The target is UPF0235 protein MNODULE_06625 from Nitrospirota.

Target sequence: MESPFRPYKSGALLHLRVTPNASRDSIEGCVMGMLRLKLRAIPAEGTANAACIRYLSKLFSLPKSRLEIVRGEKFREKWIWFKEVDQSVLNQQLDKILQAAE

Starting antibody Fv, numbered sequentially along each chain: VH: QVQLQQSGGGSVKPGGSLKLSCSASGFSITSYIMSWVRQTPEKRLEWVASMLSQSSAFYPDTVKGRFTISRDTVKNIVYLQMSSLRSEDTAMYYCVRNGNNDDYWGQGTTVTVSS VL: DVLLTQTPLSLPVSLGEQASISCRSSQSLLGSSGNSYLEWYLQKPGQSPKLLIYKASNRASGVPDRFSGSGSGTDFTLKISRVEAEDLGIYYCFQYYDFPETFGGGTKLEIK

Predicted complex (target, then binder):
């Protein structure tokens, strides 16, 4: 499985696709180097983005201040900068998260 | 080991086109952000393109609509297609692999746009 | 776009003396983590730029300890405590706080 993380400066960029207005927040897997999420949040300006950051912060056990949307703020396909954490750590965390969701 | 070998530069008249190539070895270009940075004759550095995924590329306004970054994942080559070239596009163009505090730069390719 | 202004444009120094280069940002580069997202690069004659300092004050791998970065927010300084001949070239500051990422105009370090 190709990682959705790319090394970027003092951290990594996560490539993800968000489906808003779902019945619950869930991680749907990784397809072709893109992480797929479903979020309860409606696709209103800023609401889905805030929910996305909150959910990722919880999943990866990182403060929200370590996460920033750098591209795709108004689109379902997004790139999120995970600051001050190595890609290798994020890959290991993601593997565990995906196994637990199965 | 990590190498970025560049080619495709040269001289062209204003309004012309060139395609720059960056052949990568020692890593897969799909695992990293690949970028182009240019250095003008006045030694100013300017970022001009980054490719994050097959469908996602970023450009500054100075080149947006004229420059296109692309890649061949089988040959492990990154391209910069430049069109509608202007004299101010004259520069040394560097291919860059962005990393976590460990960027790799190609040797540079000279592009000259003059009548 | 974030504008980085470097001073001086040219810095003549004698070997063994200290050099100090300034970089000023048009907006704060201070992240919520307390780090400033500014880098310093050195381009030696005939070479591509190489990273010296990241996050304003952290030396990249293999960079001698005579190089030190300081500053936060908008004002940053690169110091070379004892200039050596291999330190000659053009120094650039670079910000990655906000897109598009941008470089300073450069400072040429030269002898005399």
């Amino acid at each position: 499985m190709e990682s959705p993380f790319r090394p970027y400066k003092s951290g990594a960029l996560l490539h993800l696709r968000v489906t808003p207005n779902a019945s619950r927040d869930s991680i749907e897997g990784c397809v072709m180097g893109m992480l797929r999420l479903k979020l309860r949040a409606i696709p209103a300006e800023g609401t889905a983005n805030a929910a996305c950051i909150r959910y990722l912060s919880k999943l990866f056990s990182l403060p929200k201040s370590r996460l920033e949307i750098v591209r795709g703020e108004k689109f379902r396909e997004k790139w999120i900068w995970f600051k001050e954490v190595d890609q290798s750590v994020l890959n290991q965390q993601l593997d565990k998260i995906l196994q637990a969701a199965e | 080991q990590v190498q970025l070998q560049q080619s495709g530069g040269g001289s062209v008249k204003p309004g012309g086109s060139l395609k720059l190539s960056c052949s990568a070895s020692g890593f897969s270009i799909t695992s990293y952000i690949m970028s182009w940075v240019r250095q003008t004759p006045e030694k100013r550095l300017e970022w001009v393109a980054s490719m994050l995924s097959q469908s996602s590329a970023f450009y500054p306004d100075t080149v947006k609509g004229r420059f296109t970054i692309s890649r061949d994942t089988v040959k492990n080559i990154v391209y910069l297609q430049m069109s509608s070239l202007r004299s101010e596009d004259t520069a040394m163009y560097y291919c860059v692999r962005n990393g976590n505090n460990d960027d790799y730069w190609g040797q540079g390719t000279t592009v000259t746009v003059s009548s | 776009d974030v504008l980085l202004t470097q001073t001086p444009l040219s810095l003549p120094v004698s070997l063994g003396e200290q050099a100090s280069i300034s970089c000023r940002s048009s907006q704060s580069l201070l992240g919520s983590s307390g780090n400033s997202y500014l880098e310093w690069y050195l381009q030696k004659p005939g070479q591509s730029p190489k990273l010296l300092i990241y996050k304003a004050s952290n030396r990249a791998s293999g960079v001698p300890d005579r190089f030190s970065g300081s500053g936060s927010g908008t004002d940053f300084t690169l110091k070379i405590s004892r200039v050596e001949a291999e330190d000659l070239g053009i120094y650039y500051c670079f910000q990655y706080y906000d897109f598009p990422e941008t470089f300073g105009g450069g400072t040429k370090l030269e002898i005399k």

All structures and binding effects here are computational predictions, not measurements.

The takeaway for VH N98V is that predicted binding improves. In CDR-H3, N98 only grazes target P7, whereas valine packs against target Y8, and nearby VH N100 gains a hydrogen bond to that tyrosine's backbone. A small nonpolar side chain seems to suit the aromatic neighbour better than an amide does. This variant becomes the working design.

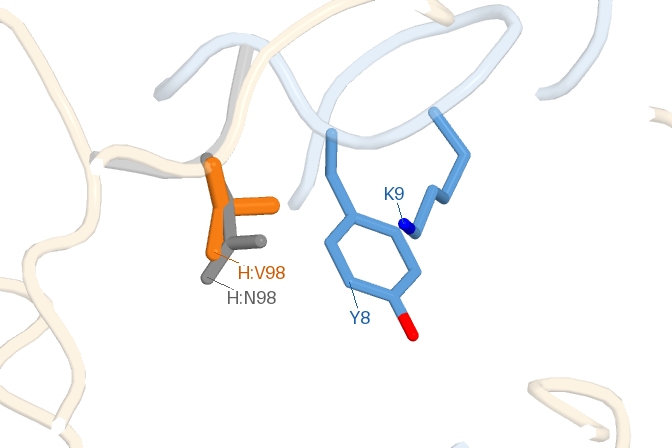
VH N98V beside target Y8 and K9, with the old side chain gray, the new one orange and target residues blue. In every panel, a dashed line is a polar contact in that particular model; the text follows the consensus of the predictions, so the two can differ.

With VH I33E, the binder is predicted to hold the target far less firmly. I33, in CDR-H1, rests against target R6, Y8 and L13, and with glutamate no reliable pose emerges. Burying a carboxylate in this largely nonpolar patch probably costs more than the nearby arginine can repay. I33 stays.

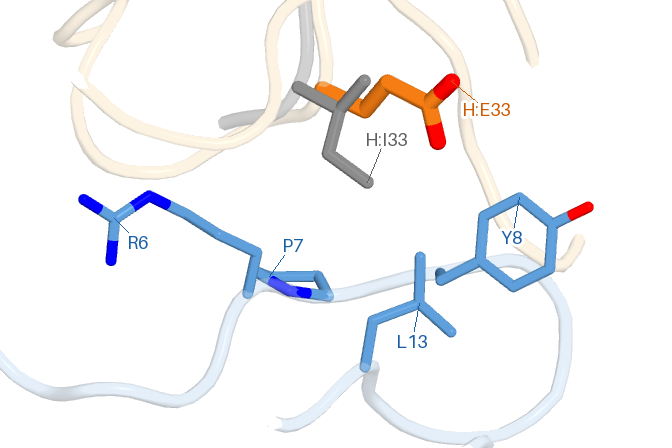
VH I33E with target R6, P7, Y8 and L13, the variant overlaid on the earlier pose.

VH Y32H + VL S33F is predicted to impair binding. Histidine keeps the tyrosine's CDR-H1 contact with target P7. In CDR-L1, phenylalanine reaches target R66, where serine only skimmed target S65 and K83. VH N100 also shifts its backbone partner from target Y8 to K9. These contacts do not clearly explain the decline, and neither substitution is kept.

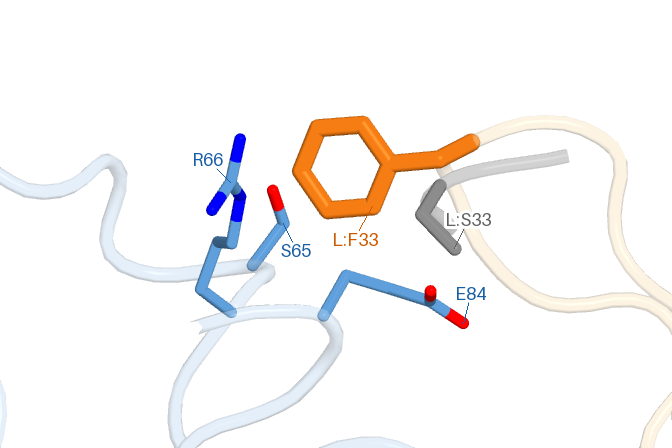
VL S33F with target S65, R66 and E84, the old binder overlaid on the new pose.

VH N100I + VL S32F is worth a look, because it sharply weakens predicted binding. Isoleucine lies against target P7, K9 and G11 but gives up the hydrogen bond to the target Y8 backbone. Phenylalanine trades the CDR-L1 serine's bond to the target S65 backbone for packing on target R66 and a backbone bond to target E84. VH N101 also loses its bond to target S10. One or both sites may need a polar side chain, and the pair is dropped.

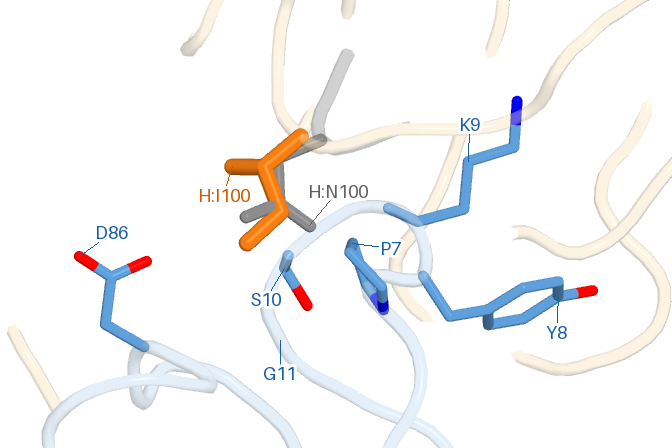
VH N100I among target P7, Y8, K9, S10, G11 and D86.

For VL E39W + Y96R, predicted binding deteriorates severely. In the working design, E39 of CDR-L1 forms a salt bridge with target K9, while Y96 of CDR-L3 packs against target K9 and W81. The variant has no dependable pose. Removing the lysine's acidic partner while adding bulk and positive charge beside it is a plausible cause. Both original residues stay.

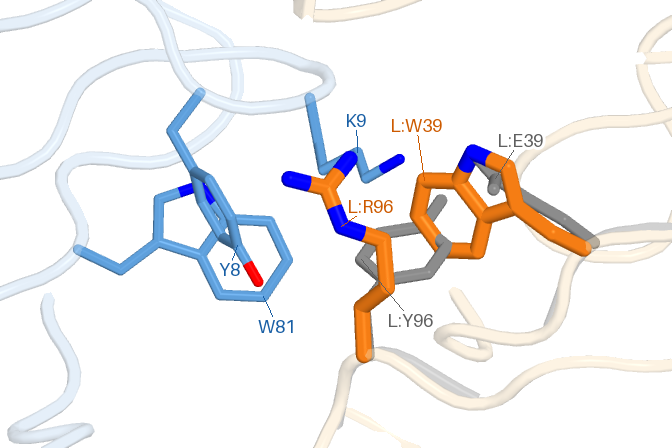
VL E39W + Y96R with target Y8, K9 and W81, the variant overlaid on the earlier pose.

With VH Y32V + VL Y96D, the modelled binder holds the target about as firmly. Valine largely withdraws from target P7. Aspartate loses target W81 but stays against target K9 and hydrogen-bonds to target S10, and the pose shifts. The tyrosines therefore appear replaceable, perhaps because an acid suits the lysine's surroundings and new polar contacts offset lost packing. The working design is unchanged.

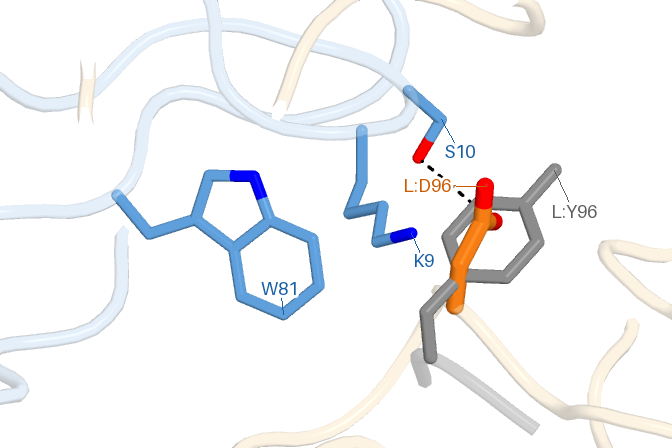
VL Y96D with target K9, S10 and W81, the old binder overlaid on the new pose.

VH A57I + N100S is predicted to improve binding. Neither alanine nor isoleucine at 57, in CDR-H2, touches the target consistently. Serine gives up the asparagine's contacts with target Y8 and K9, settling against target S10 with a backbone-to-backbone hydrogen bond. VH S53 also gains packing on target W79. A smaller polar residue may let CDR-H3 fit the target loop more closely, though the substitutions cannot be credited separately. Both enter the working design.

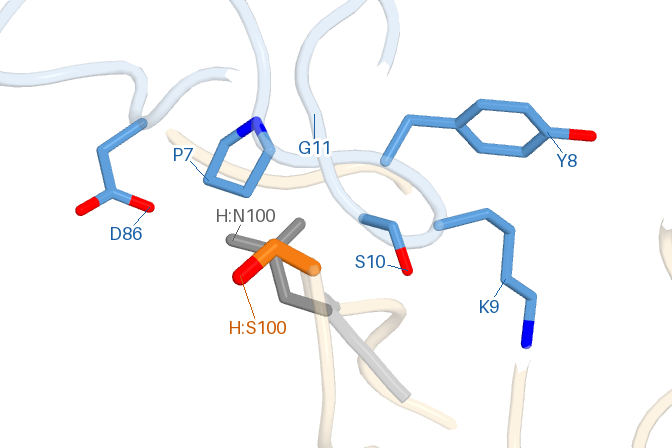
VH N100S among target P7, Y8, K9, S10, G11 and D86.

VH I33V merits a look, because it hardly moves predicted binding. The shorter side chain retains target Y8 but loses packing on target R6 and L13, while VH V98 picks up target K9. Set beside I33E, this suggests that nonpolar character matters more here than exact size. The working design keeps isoleucine.

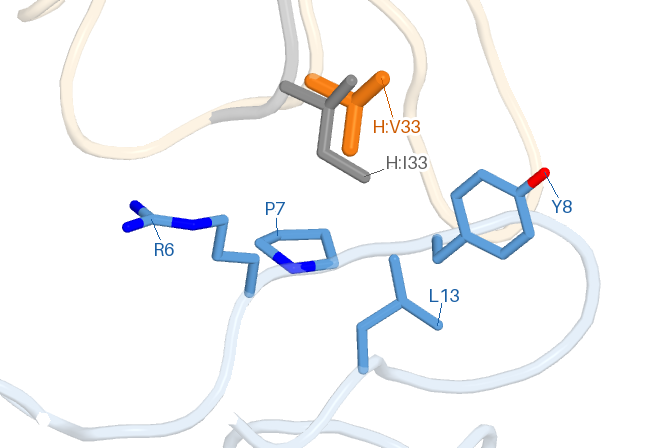
VH I33V with target R6, P7, Y8 and L13.

The takeaway for VH S53V + VL Y54D is a large drop in predicted binding. In CDR-H2, valine loses the serine's packing on target W79 and only brushes target R6 and H15. The framework aspartate gains a hydrogen bond to target S10, which tyrosine hardly reached, but VL K55 no longer packs there and VL E39 loses packing on target K9. Either substitution could be disturbing the fit, and neither is kept.

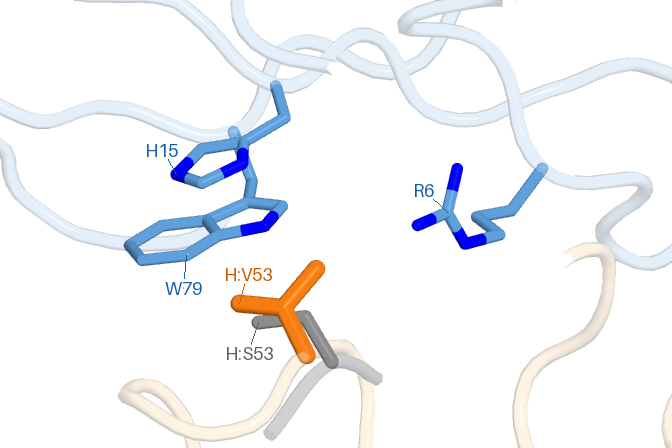
VH S53V with target R6, H15 and W79.

With VL E101Q, the binder is expected to hold the target less firmly. Both side chains hydrogen-bond from CDR-L3 to target Y8, but packing is lost at VL K55 and F99. A carboxylate may accept the tyrosine's hydrogen bond more strongly than a neutral amide, or help position the loop. E101 stays.

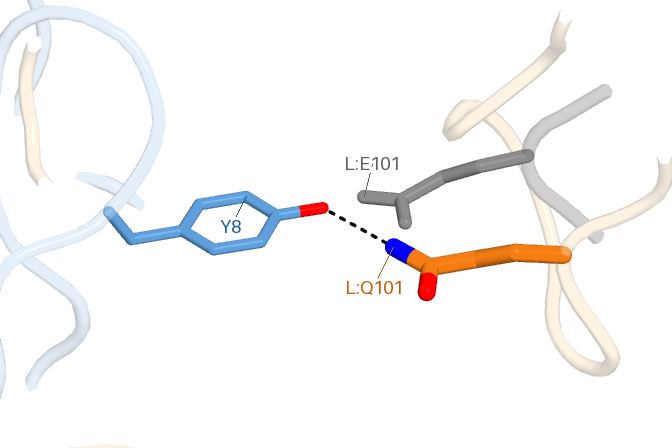
VL E101Q beside target Y8.

VH F58I + VL Y97R is expected to strengthen binding. In CDR-H2, isoleucine keeps the contact with target R71 and adds target W79. In CDR-L3, tyrosine had no consistent partner, whereas arginine forms a salt bridge with target E68 and a hydrogen bond to the target I69 backbone. Its length and charge seem well matched to this acidic strand position, although isoleucine may contribute too. The gain comes despite VH D103 losing its salt bridge with target K9, and the pair joins the working design.

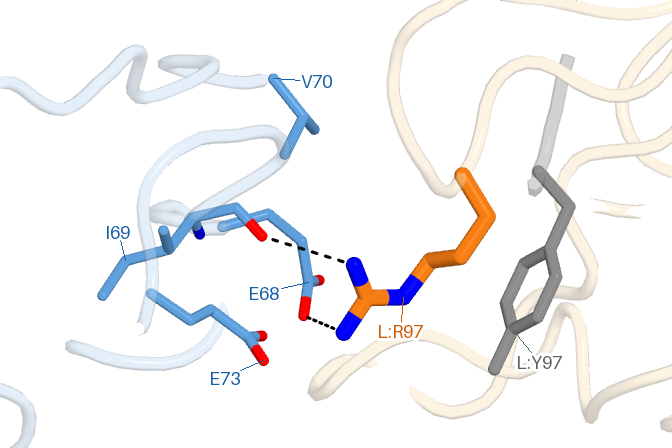
VL Y97R with target E68, I69, V70 and E73.

VL F94D + F99W, both in CDR-L3, deserves a look because it leaves predicted binding about level. Position 94 only skirts target K9 with either residue. F99 packs against target Y8, L13, V70 and R71 and makes backbone hydrogen bonds to the latter two, while tryptophan retains only Y8. The returning salt bridge from VH D103 to target K9 may help compensate. The pair is not adopted.

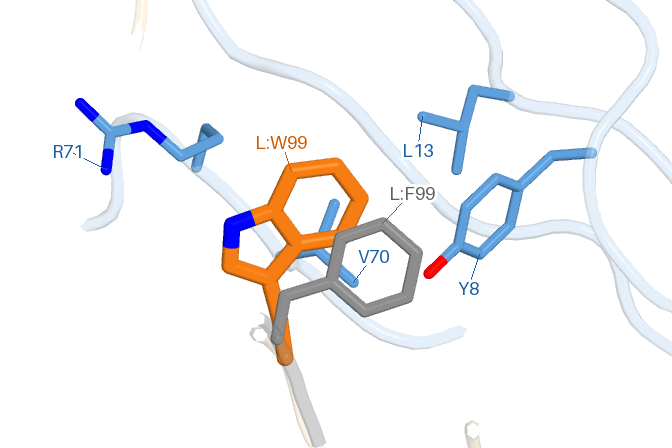
VL F99W with target Y8, L13, V70 and R71, the old binder overlaid on the new pose.

For VH T30E + V98L, predicted binding holds steady. Position 30, in CDR-H1, bonds to target R6 through its backbone, which glutamate does as well as threonine. Leucine packs against target Y8 as valine does, consistent with a site that accepts modest aliphatic side chains. The working design stays as it is.

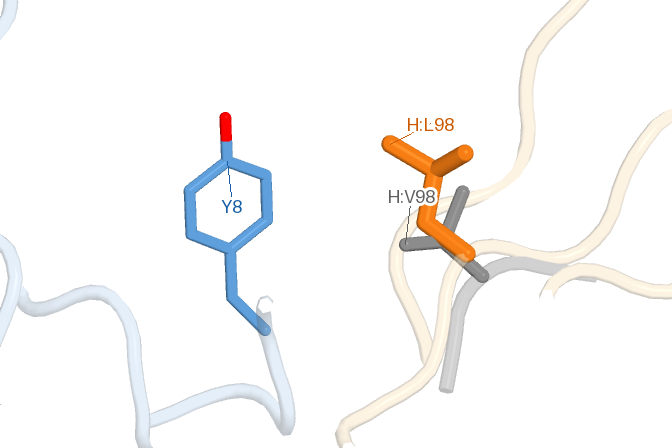
VH V98L beside target Y8.

With VH I58F + G99E, the binder is predicted to grip the target less firmly. Restored phenylalanine touches target R71 and W79 just as isoleucine does, and glutamate, like glycine, makes only glancing contact with target Y8 and K9. The contacts leave the loss unexplained, though CDR-H3 may need glycine's flexibility. Neither substitution is retained.

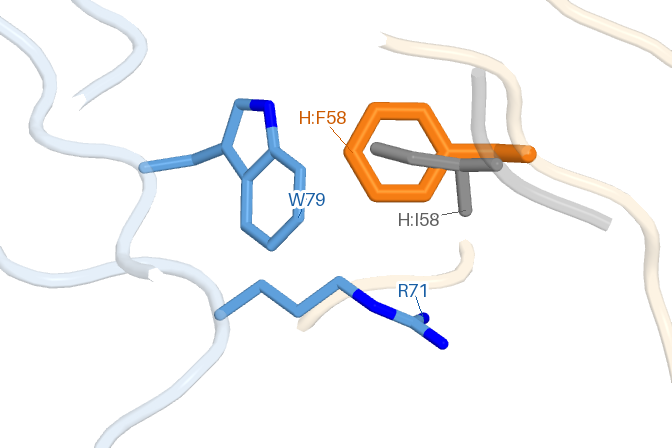
VH I58F with target R71 and W79.

VL G31F + F99M makes little difference to predicted binding. In CDR-L1, glycine scarcely reaches target E68, while phenylalanine spreads over target S65, R66, K83 and E84. Methionine keeps target Y8 and V70 but loses the rest of F99's contacts, and VL K55 loses its salt bridge with target E84. Gains and losses may cancel, and the working design is unchanged.

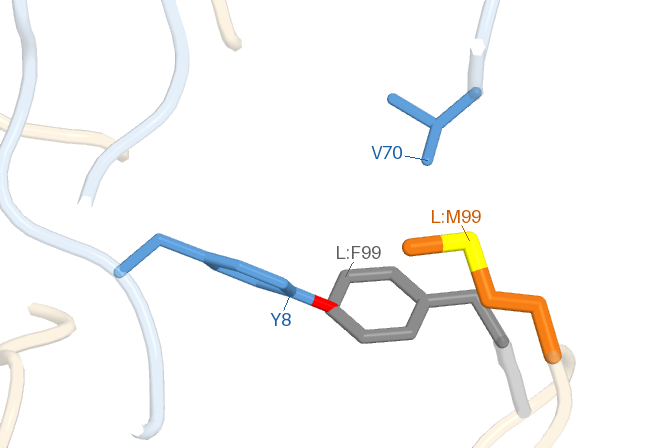
VL F99M with target Y8 and V70, the old binder overlaid on the new pose.

VL R97A + E101Y is worth a look, because it greatly impairs predicted binding. Alanine forfeits the salt bridge with target E68 and the bond to the target I69 backbone. Tyrosine still hydrogen-bonds and packs with target Y8, but lacks the charge whose removal also hurt in E101Q. Both losses plausibly contribute, so R97 and E101 stay.

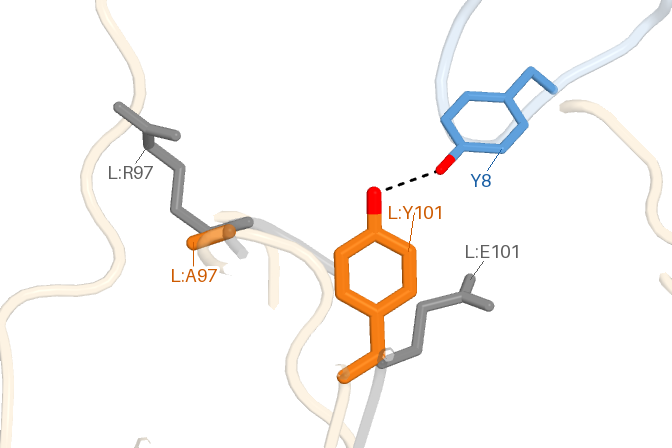
VL R97A + E101Y with target Y8, the old binder overlaid on the new pose.

The takeaway for VH I33V + S55T is that predicted binding deteriorates. Valine keeps target R6 and Y8 but loses L13. In CDR-H2, threonine gives up the serine's hydrogen bond to the target M32 backbone and only grazes target E77. I33V alone was neutral earlier, so suspicion falls on S55T, although the background has since changed. The pair is set aside.

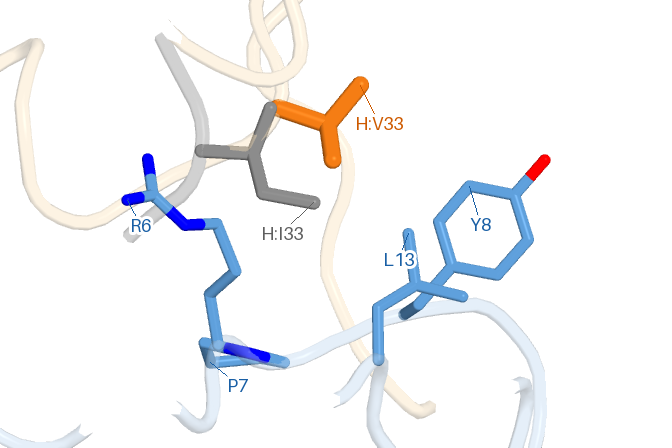
VH I33V with target R6, P7, Y8 and L13.

With VH I33V + S55T and VL S33L + Y37E together, the binder is predicted to hold the target more firmly. VH V33 now only brushes target R6 and L13, while VH T55 hydrogen-bonds to target E77. In CDR-L1, leucine covers target S65, R66, K83 and E84, a patch that serine hardly touched. Glutamate keeps the tyrosine's packing on target W81 and turns its hydrogen bond with target K83 into a salt bridge, despite lying near the like-charged target E68. Because the VH pair alone fared worse, the VL pair accounts for the reversal, probably through added packing and charge pairing. All four substitutions are kept.

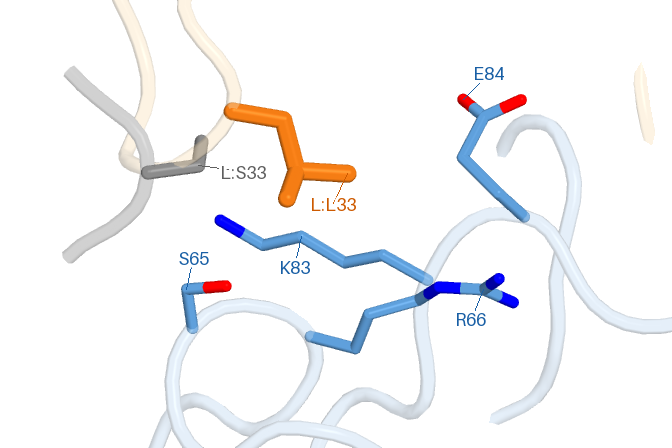
VL S33L with target S65, R66, K83 and E84.

This variant is the best overall, with far better predicted binding than the start and a confidently modelled interface. It carries VH I33V + S55T + A57I + F58I + N98V + N100S and VL S33L + Y37E + Y97R.

Final sequences: VH: QVQLQQSGGGSVKPGGSLKLSCSASGFSITSYVMSWVRQTPEKRLEWVASMLSQTSIIYPDTVKGRFTISRDTVKNIVYLQMSSLRSEDTAMYYCVRVGSNDDYWGQGTTVTVSS VL: DVLLTQTPLSLPVSLGEQASISCRSSQSLLGSLGNSELEWYLQKPGQSPKLLIYKASNRASGVPDRFSGSGSGTDFTLKISRVEAEDLGIYYCFQYRDFPETFGGGTKLEIK

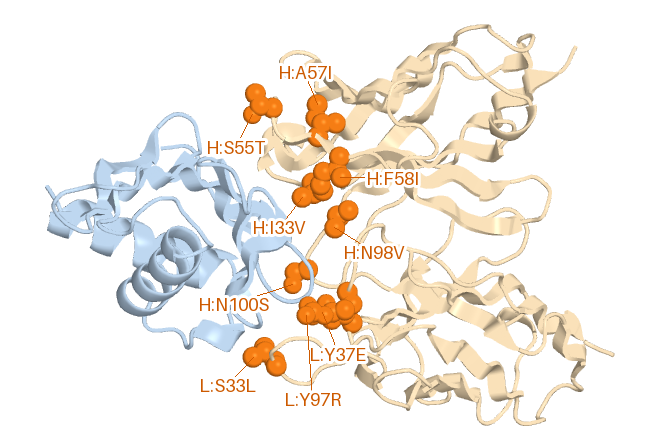
The final complex, with the target pale blue, the binder pale orange and side chains that differ from the start as orange spheres.

The predictions favor a binder that surrounds the target's Y8–S10 loop. That means valine or leucine at VH 98 against target Y8, glycine at VH 99, small polar residues at VH 100 and 101 for target S10, an acid at VL 39 for target K9, and glutamate retained at VL 101. VH 33 is best kept aliphatic.

Along the target's strands, they favor complementary charges, with arginine at VL 97 for target E68 and glutamate at VL 37 for target K83. Packing comes from VL Y96 on target W81, VH L52, S53 and S56 on target W79, VH I58 on target R71, and VL L33 beside target S65 and R66. Several of these preferences rest on substitutions made together.

The predictions argue against an acid at VH 33, bulk and positive charge around target K9, and stripping the charges from VL 97 and 101. Replacing the polar residues at VH 100 and VL 32 with hydrophobic ones is also disfavored, as is VH S53V together with VL Y54D.